The target is L-threonylcarbamoyladenylate synthase from Mycoplasma, an enzyme that makes a precursor for a widespread tRNA modification. The site spans several strands and the loops around them, mixing hydrophobic side chains with charged ones.

The target sequence, possibly a single domain of the enzyme: MLKNHEENKAIELLKQNKIIILPTDTIYGLSAVYSLENERQINKIKKADLNKRLIILISSLDQLKDLDIVDQTDKELLLSDQPTTVIFKTKDSSVAVRLVKRQDIKNIINTVGPIISTSVNFHKFEPLKTKIDLENFNKDIVVFFDKELNGSASRIYDSINKKYIR

The starting design, a 74-residue minibinder: MKEYEPTEEELEEAREYVKSLKEAGLDVDPFVEVASRGNGYYVKIEPFDGHLDPVAKFKSEEAAEAFVEKLKKV

Here is the predicted structure of the unmutated complex.
């Protein structure tokens, strides 16, 4: 787990609207406070389509209110023991949401609100895992490293069409 | 190199997966990747979480590229 001073530094950078690399429950993620502009900037760094939708991490179900979701019926799936991403309908589109379980990241998200998270890689390349590779990905991005992470991809539940996709 | 072609069931599962992602409003960008040992051609997708999902493997590049084009039309 990240130490208290590392959590505080991450919070400081996120509040400055910086992109940072954080550990998650599964793998390391390029992370920023949720906004369409920050999503676009992460996609630009990854050389992906600027409009590609990314996962939003929350720390509690209460944070769903910040995401313009029109139907929260399936929100309890976010509490599943297995990592589960739920796709919710918004007024104009959709959002993919996962609830973080590791307490150090919950503390950060509790303070700054929902964050974007996606793998540390260029689009169509495997996610980076080692400290050296993560630090070499982009020298302008601060990395918060505690240990290598090898988590599997989460399940995906489509709350719009009421079915598991993955 | 072991000769391997995807079954019709595997191809239908890949089409249904891509269809489900599109119905959920997600951008699906299928692509061909040469297997690391050069023994075939994967068709992969990268949804939103950065994990690369192999959905089919073909013996020939032409077959893999043809399937990518079919997935784009799903």
């Amino acid at each position: 787990m990240l130490k208290n001073h590392e959590e505080n530094k991450a919070i400081e950078l996120l509040k400055q609207n910086k992109i940072i690399i954080l550990p998650t429950d599964t793998i390391y993620g390029l992370s920023a406070v949720y906004s369409l502009e920050n999503e676009r900037q992460i996609n630009k760094i990854k050389k992906a389509d600027l409009n590609k939708r990314l996962i939003i991490l929350i720390s509690s179900l209460d944070q769903l209110k910040d995401l313009d979701i029109v139907d929260q019926t399936d929100k309890e799936l976010l509490l599943s023991d297995q990592p589960t991403t739920v796709i919710f309908k918004t007024k104009d589109s959709s959002v993919a949401v996962r609830l973080v379980k590791r307490q150090d990241i919950k503390n950060i998200i509790n303070t700054v609100g929902p964050i974007i998270s996606t793998s540390v890689n260029f689009h169509k390349f495997e996610p980076l895992k080692t400290k050296i590779d993560l630090e070499n990905f982009n020298k302008d991005i601060v990395v918060f490293f505690d240990k290598e992470l090898n988590g599997s991809a989460s399940r995906i539940y489509d709350s719009i069409n009421k079915k598991y996709i993955r | 190199m072991k000769e391997y072609e995807p079954t019709e069931e595997e191809l239908e599962e890949a089409r249904e997966y891509v269809k489900s992602l599109k119905e959920a409003g997600l951008d699906v960008d299928p692509f061909v990747e040469v297997a690391s040992r050069g023994n075939g051609y994967y068709v992969k997708i990268e949804p939103f979480d950065g994990h690369l999902d192999p959905v089919a493997k073909f013996k020939s590049e032409e077959a893999a590229e043809a399937f990518v084009e079919k997935l784009k039309k799903v």

All structures and binding effects described here are computed, and none are measured.

At the start, the binder's first helix lies against the target's Ile87, Lys163 and Ile165. A binder loop sets Phe48 among the target's Leu54, Ile55, Thr85, Ala96 and Ile156, while the binder's Asp49 and Asp53 pair with the target's Arg166. Other binder residues meet the target loop running from His123 to Glu126. Each trial alters the parent sequence, meaning the best design so far.

## Trial 1: P47A and D49E

Together, P47A and D49E are predicted to leave binding about the same. The binder's Pro47 makes a backbone hydrogen bond to the target's Lys52, which alanine only grazes. Glu49, like the aspartate it replaces, contacts the target's Ile55 and forms a salt bridge with Arg166, and it adds backbone hydrogen bonding to Ser119. The binder's Phe48, however, loses its contacts with Leu54 and Thr118. Gains and losses may cancel, and the parent sequence stays.

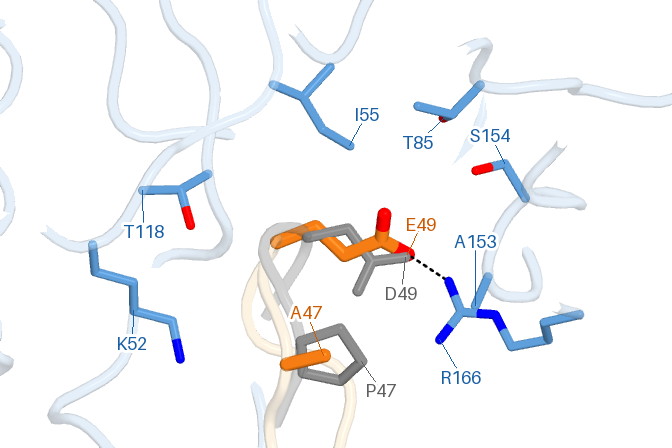
P47A and D49E near the target's Lys52, Ile55 and Arg166, with old side chains gray, new ones orange and target residues blue. The close-ups each come from a single predicted structure, whose polar contacts are dashed; the text goes by what most predictions agree on, which may be fewer bonds.

## Trial 2: L21F

L21F is predicted to improve binding. Leucine at this position in the first helix rests on the target's Ile165, whereas phenylalanine reaches Ile156 as well. The larger ring probably covers more of this hydrophobic patch, shielding it from water. Nearby, the binder's Ser20 loses a hydrogen bond to the target's Lys163, while farther off its Asp29 gains a salt bridge with the target's Lys52. Phe21 joins the parent sequence.

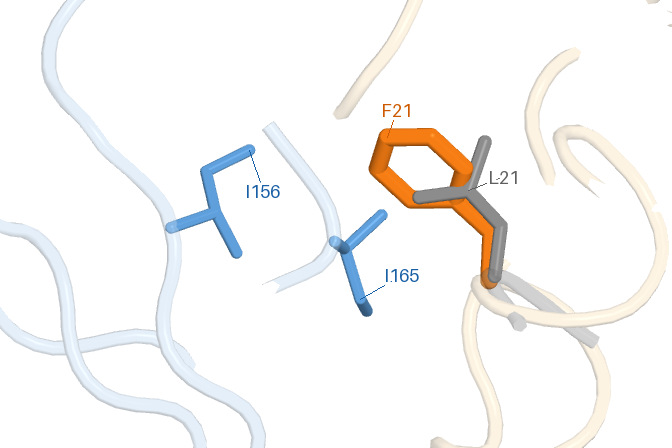
L21F beside the target's Ile156 and Ile165.

## Trial 3: F21K and H51W

With F21K and H51W, the design scores far below the parent sequence. In the parent, Phe21 covers the target's Ile156 and Ile165, and the loop residue His51 sits against Ile27 and Ala153. The variant cannot be placed reliably on the target, so its contacts are unknown. Lysine may bring a charge onto a greasy patch, and tryptophan may be too bulky, but the two effects cannot be separated. Both changes are dropped.

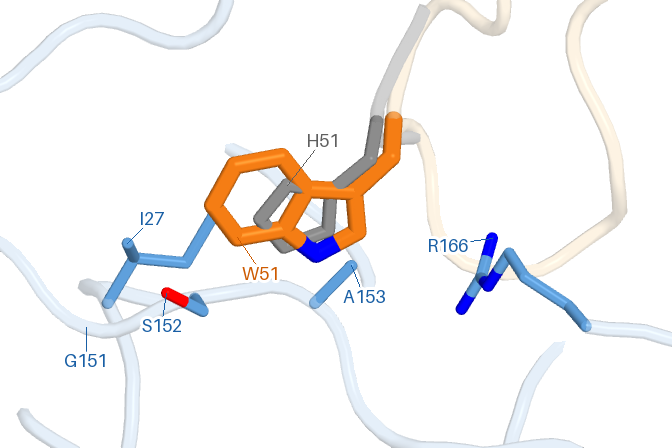
H51W with the target's Ile27, Ser152, Ala153 and Arg166.

## Trial 4: D49Q

D49Q is computed to be unfavorable. The binder's Asp49 forms a salt bridge with the target's Arg166 and a backbone hydrogen bond with Ser119. Neutral glutamine makes neither. In a shifted pose, it instead hydrogen-bonds to the target's Asn43 and Lys46 and lies against Lys52, Leu54 and Thr118. Since glutamate was tolerated in trial 1, the negative charge seems to matter more than side-chain length. Asp49 remains.

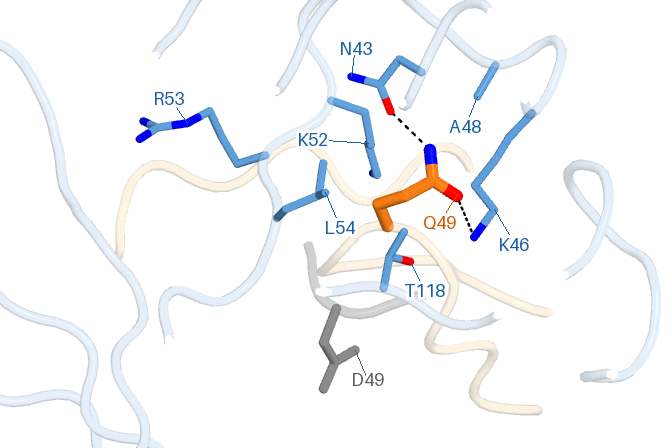
D49Q, with the old binder overlaid on the new pose, near the target's Asn43, Lys46, Lys52 and Thr118.

## Trial 5: D27S

The predicted effect of D27S is neutral. Asp27, in a binder loop, sits close to the target's Asp49, where the like charges could repel. Serine removes that pairing and just brushes the target's Lys52. The repulsion may be weak to begin with, as often happens when water screens the charges. The parent sequence is unchanged.

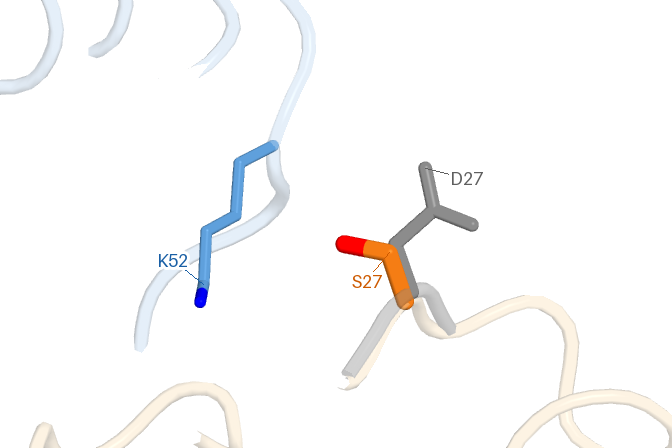
D27S near the target's Lys52.

## Trial 6: F21E and E23D

F21E and E23D together are predicted to impair binding severely. The parent's Phe21 lies on the target's Ile156 and Ile165, while its Glu23 makes a salt bridge with Lys163 and a backbone hydrogen bond to Asn161. No dependable bound structure emerges for the variant. As in trial 3, a charge replaces the ring at position 21, suggesting a shared cause, though the shorter acid at 23 could contribute. Neither change is kept.

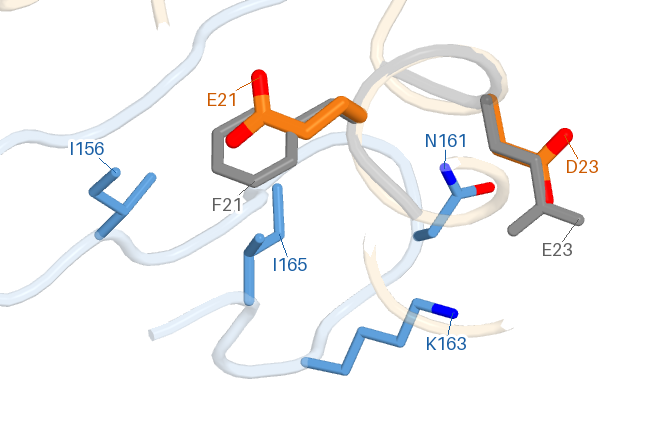
F21E and E23D with the target's Ile156, Asn161, Lys163 and Ile165.

## Trial 7: E33K and L52F

The combination of E33K and L52F scores below the parent sequence. On the binder's first strand, Glu33 hardly meets the target's Lys124, while lysine hydrogen-bonds to its backbone. The binder's Leu52 rests on the target's Phe125 and Glu126, and phenylalanine extends that contact to Lys124. Meanwhile, the binder's Asp49 loses its backbone bond with Ser119. The bigger ring might disturb the binder loop, but the contacts do not settle the cause. The pair is discarded.

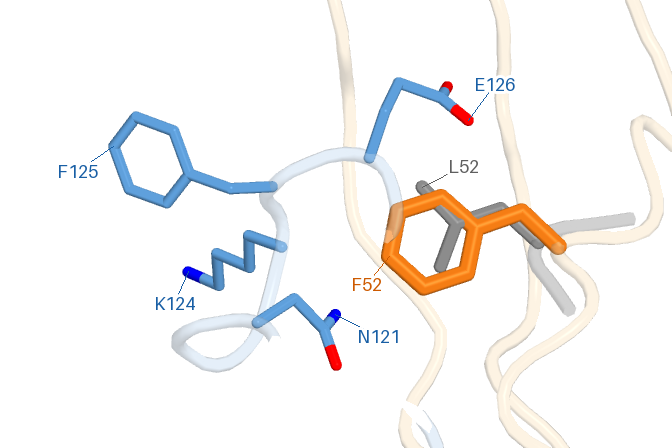
L52F beside the target's Lys124, Phe125 and Glu126.

## Trial 8: G38A and K44I

G38A with K44I is computed to be favorable. Binder position 38, in a loop, has no lasting target contact as either residue. On the second strand, Lys44 gives up a salt bridge with the target's Glu126, and isoleucine leans on Lys124 instead. Isoleucine suits strands and alanine restricts a flexible backbone, so either could help by steadying the binder. Contacts also shift elsewhere, with the binder's Tyr17 regaining the target's Arg166. Both changes are carried forward.

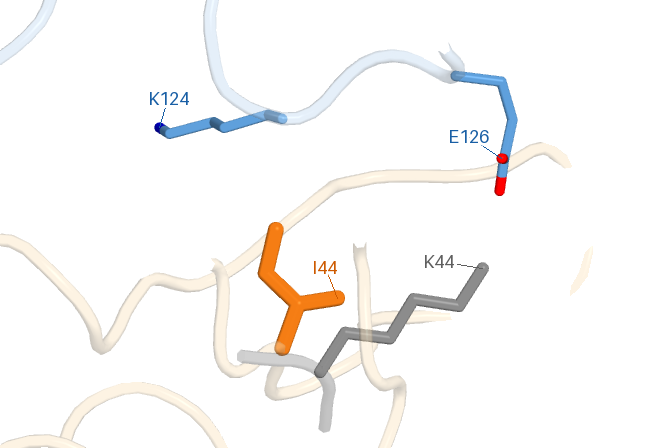
K44I with the target's Lys124 and Glu126.

## Trial 9: E33R and G50P

E33R and G50P are jointly predicted to impair binding. In the current parent, Glu33 hydrogen-bonds to the target's His123 and touches Lys124. Arginine instead bonds to the Lys124 backbone and pairs with Glu126. In the binder loop, Gly50 makes a backbone hydrogen bond to the target's Ser119, which proline replaces with packing against Ile27 and Ser119. Proline lacks a backbone NH and may strain this turn, although a positive charge at 33 also featured in trial 7. The parent sequence stands.

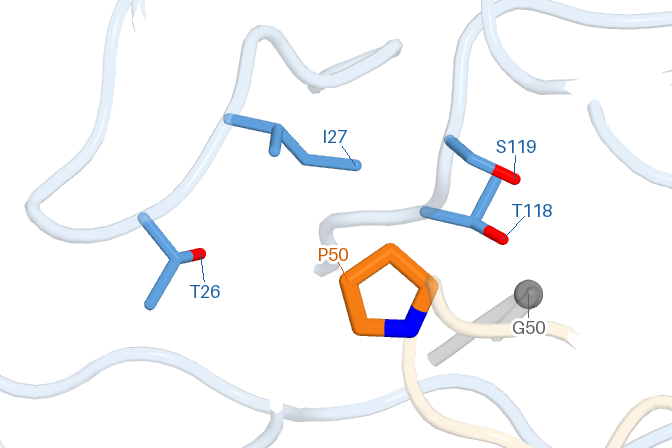
G50P among the target's Thr26, Ile27, Thr118 and Ser119.

## Trial 10: F21L and L52I

The design carrying F21L and L52I scores below the parent sequence. Back at binder position 21, leucine keeps the target's Ile165 but no longer reaches Ile156. Isoleucine at 52 meets the target's Phe125 and Glu126 just as leucine does, and the binder's Phe48 loses a backbone hydrogen bond with Ile55. Reversing the gain of trial 2 is the likeliest explanation, though Ile52 is not tested alone. Neither change is retained.

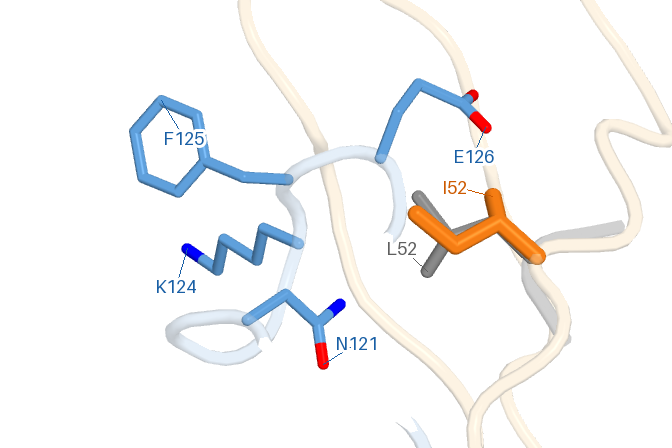
L52I next to the target's Lys124, Phe125 and Glu126.

## Trial 11: V32L and L52P

V32L and L52P together are predicted to improve binding. On the first strand, Val32 makes no consistent contact, and leucine only skims the target's His123. Proline at binder position 52 trades leucine's contacts with the target's Phe125 and Glu126 for one with Pro127. The binder's Glu46 also gains a hydrogen bond to Asn121, and its Leu26 returns to Ile87. Proline may hold the loop in a useful shape, or Leu32 may pack better within the binder. Both enter the parent sequence.

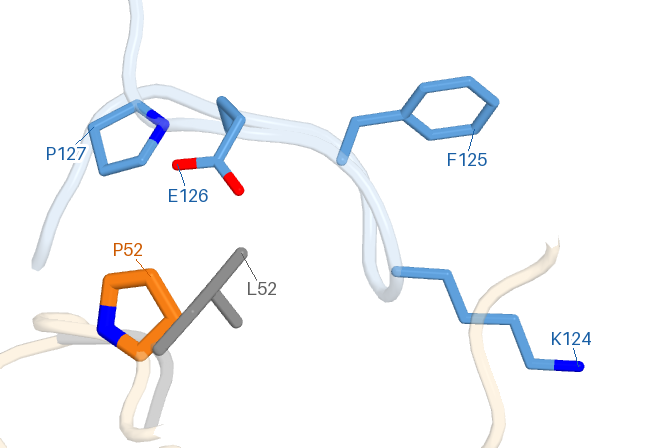
L52P with the target's Lys124, Phe125, Glu126 and Pro127.

## Trial 12: F31W and H51D

F31W with H51D is computed to be strongly unfavorable. Tryptophan in the binder's loop at 31 lies against the target's Lys52, as phenylalanine does. Aspartate at 51, however, loses histidine's packing on the target's Ile27 and Ala153 and only grazes Ser119 and Ala153. The binder's Glu46 and Phe48 also lose hydrogen bonds to Asn121 and Thr118, respectively. A small charged group probably suits this nonpolar spot poorly, though Trp31 may share responsibility. Both changes are set aside.

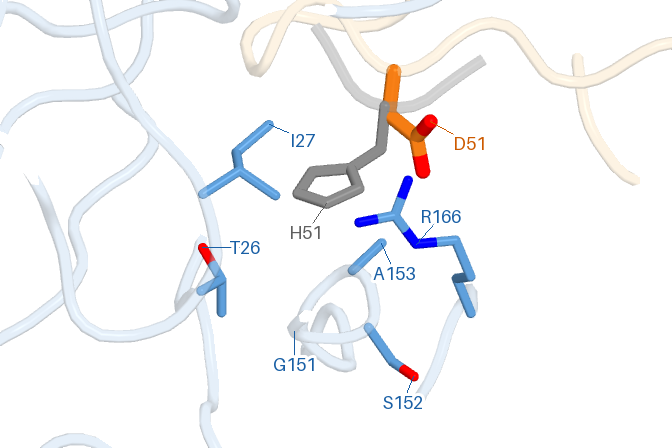
H51D near the target's Thr26, Ile27, Ala153 and Arg166.

## Trial 13: F21L and P47E

Pairing F21L with P47E gives a design that scores far below the parent sequence. Leu21 again misses the target's Ile156. Glu47 gains a salt bridge with Arg166 and contact with Ala153, but the backbone bonds from binder positions 46 and 47 to the target's Lys52 disappear, as does Phe48's contact with Leu54. The drop exceeds that in trial 10, hinting that glutamate pulls the loop out of place in a way that alanine, tolerated in trial 1, does not. The parent sequence stays.

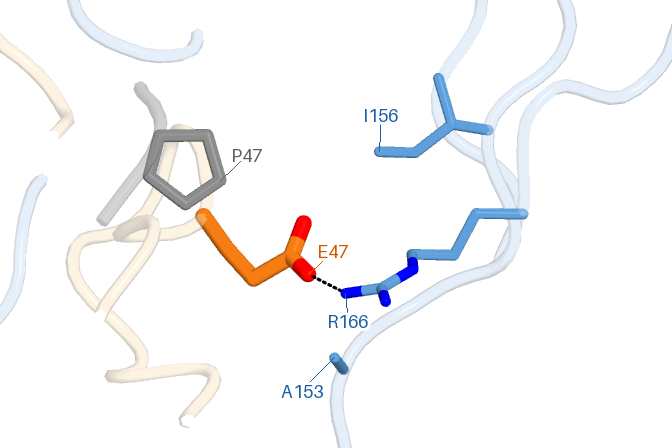
P47E with the target's Ala153, Ile156 and Arg166.

## Trial 14: S20D

S20D makes little difference to predicted binding. Ser20, in the first helix, touches the target's Ile165. Aspartate preserves that contact and adds a salt bridge with Lys163. This lysine already pairs with the binder's Glu23, so another acid may have little to offer. Ser20 remains.

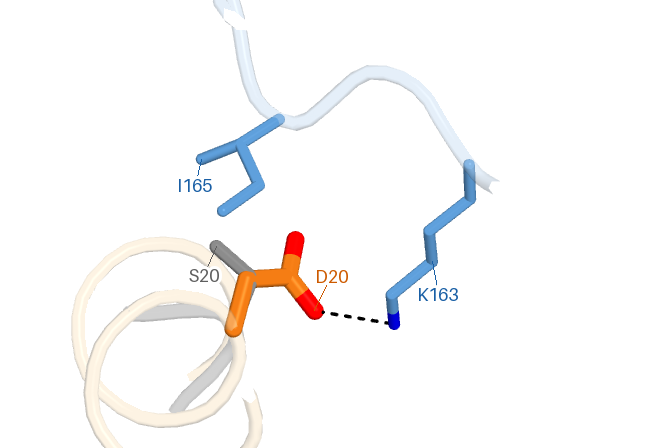
S20D beside the target's Lys163 and Ile165.

## Trial 15: K70E

The K70E design scores level with the parent sequence. Position 70 lies in the binder's second helix, where neither lysine nor glutamate makes sustained contact with the target. The charge reversal is presumably too remote to matter, and it is not adopted.

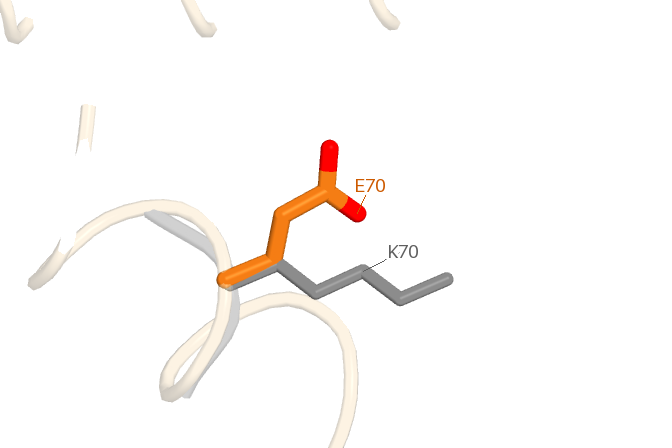
K70E, with no target residue close enough to be drawn.

## Trial 16: A35F

A35F is computed to be roughly neutral. Ala35, on the binder's first strand, scarcely reaches the target's Lys124, while phenylalanine spreads across Lys124, Phe125 and Glu126. In exchange, the binder's Glu33 loses its packing on Lys124, and Pro47 and Gly50 lose backbone bonds to the target's Lys52 and Thr118. Those losses may offset the added surface. Ala35 is retained.

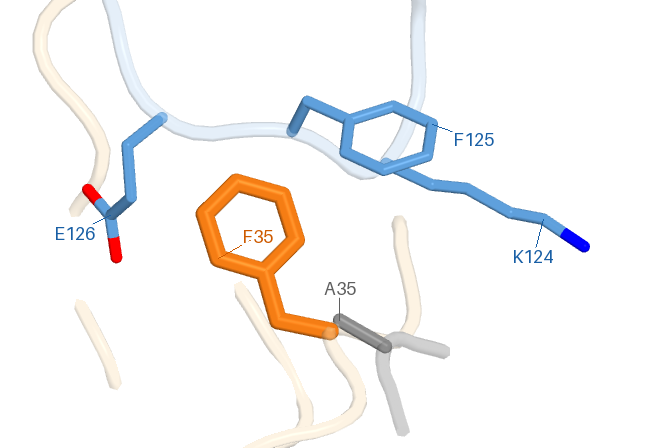
A35F against the target's Lys124, Phe125 and Glu126.

## Trial 17: S36P and N39D

S36P and N39D are predicted to leave binding essentially unchanged. These binder positions, in the first strand and the following loop, stay clear of the target before and after. The binder's Glu33 and Pro47 lose contacts with the target's Lys124 and Lys52, with no evident cost. The changes are not carried forward.

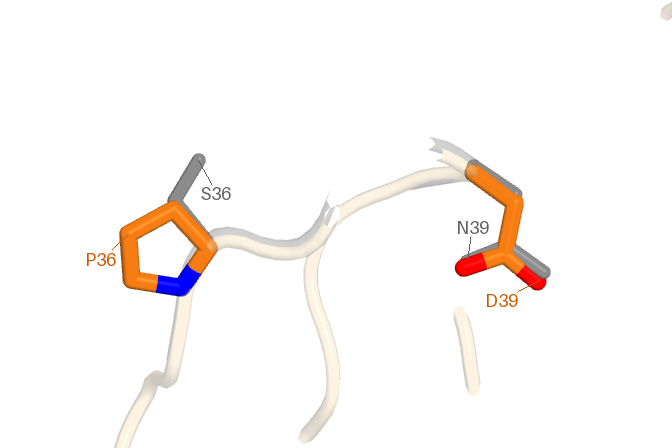
S36P and N39D, with no target residue near enough to be shown.

## The final design

The best design overall comes from trial 11 and carries L21F, V32L, G38A, K44I and L52P. It scores far above the starting design, and its interface is predicted with confidence.

Its sequence: MKEYEPTEEELEEAREYVKSFKEAGLDVDPFLEVASRANGYYVIIEPFDGHPDPVAKFKSEEAAEAFVEKLKKV

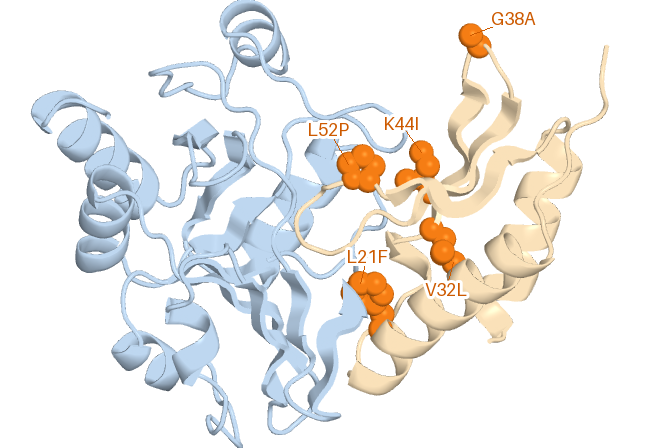
The whole final complex, with the target pale blue, the binder pale orange and side chains that differ from the start as orange spheres.

## What this target wants

The predictions favor a large hydrophobic side chain at binder position 21, where phenylalanine spans the target's Ile156 and Ile165. Leucine does less well, and both designs with a charge there lose a reliable pose. Along the same helix, Tyr17 and Ala24 add packing, and Glu23 pairs with the target's Lys163.

The binder loop from 46 to 53 carries much of the remaining modelled interface. Phe48, never varied, nestles against the target's Leu54, Ile55, Ile87, Ala96 and Ile156. Position 49 does best with an acid facing Arg166, which the binder's Asp53 also engages. The favored loop keeps Gly50 for backbone hydrogen bonds and His51 against Ile27 and Ala153. Pro52 with Leu32, and Ile44 with Ala38, are supported only as pairs.

The predictions argue against glutamine at 49 and, less directly because other changes came with them, against glutamate at 47, proline at 50, tryptophan or aspartate at 51, and a positive charge at 33. Extra salt bridges or bulk at the edge of the site bring no computed gain by themselves. What the predictions favor is covering the target's hydrophobic patch while preserving the loop's fit and its charge pairing with Arg166.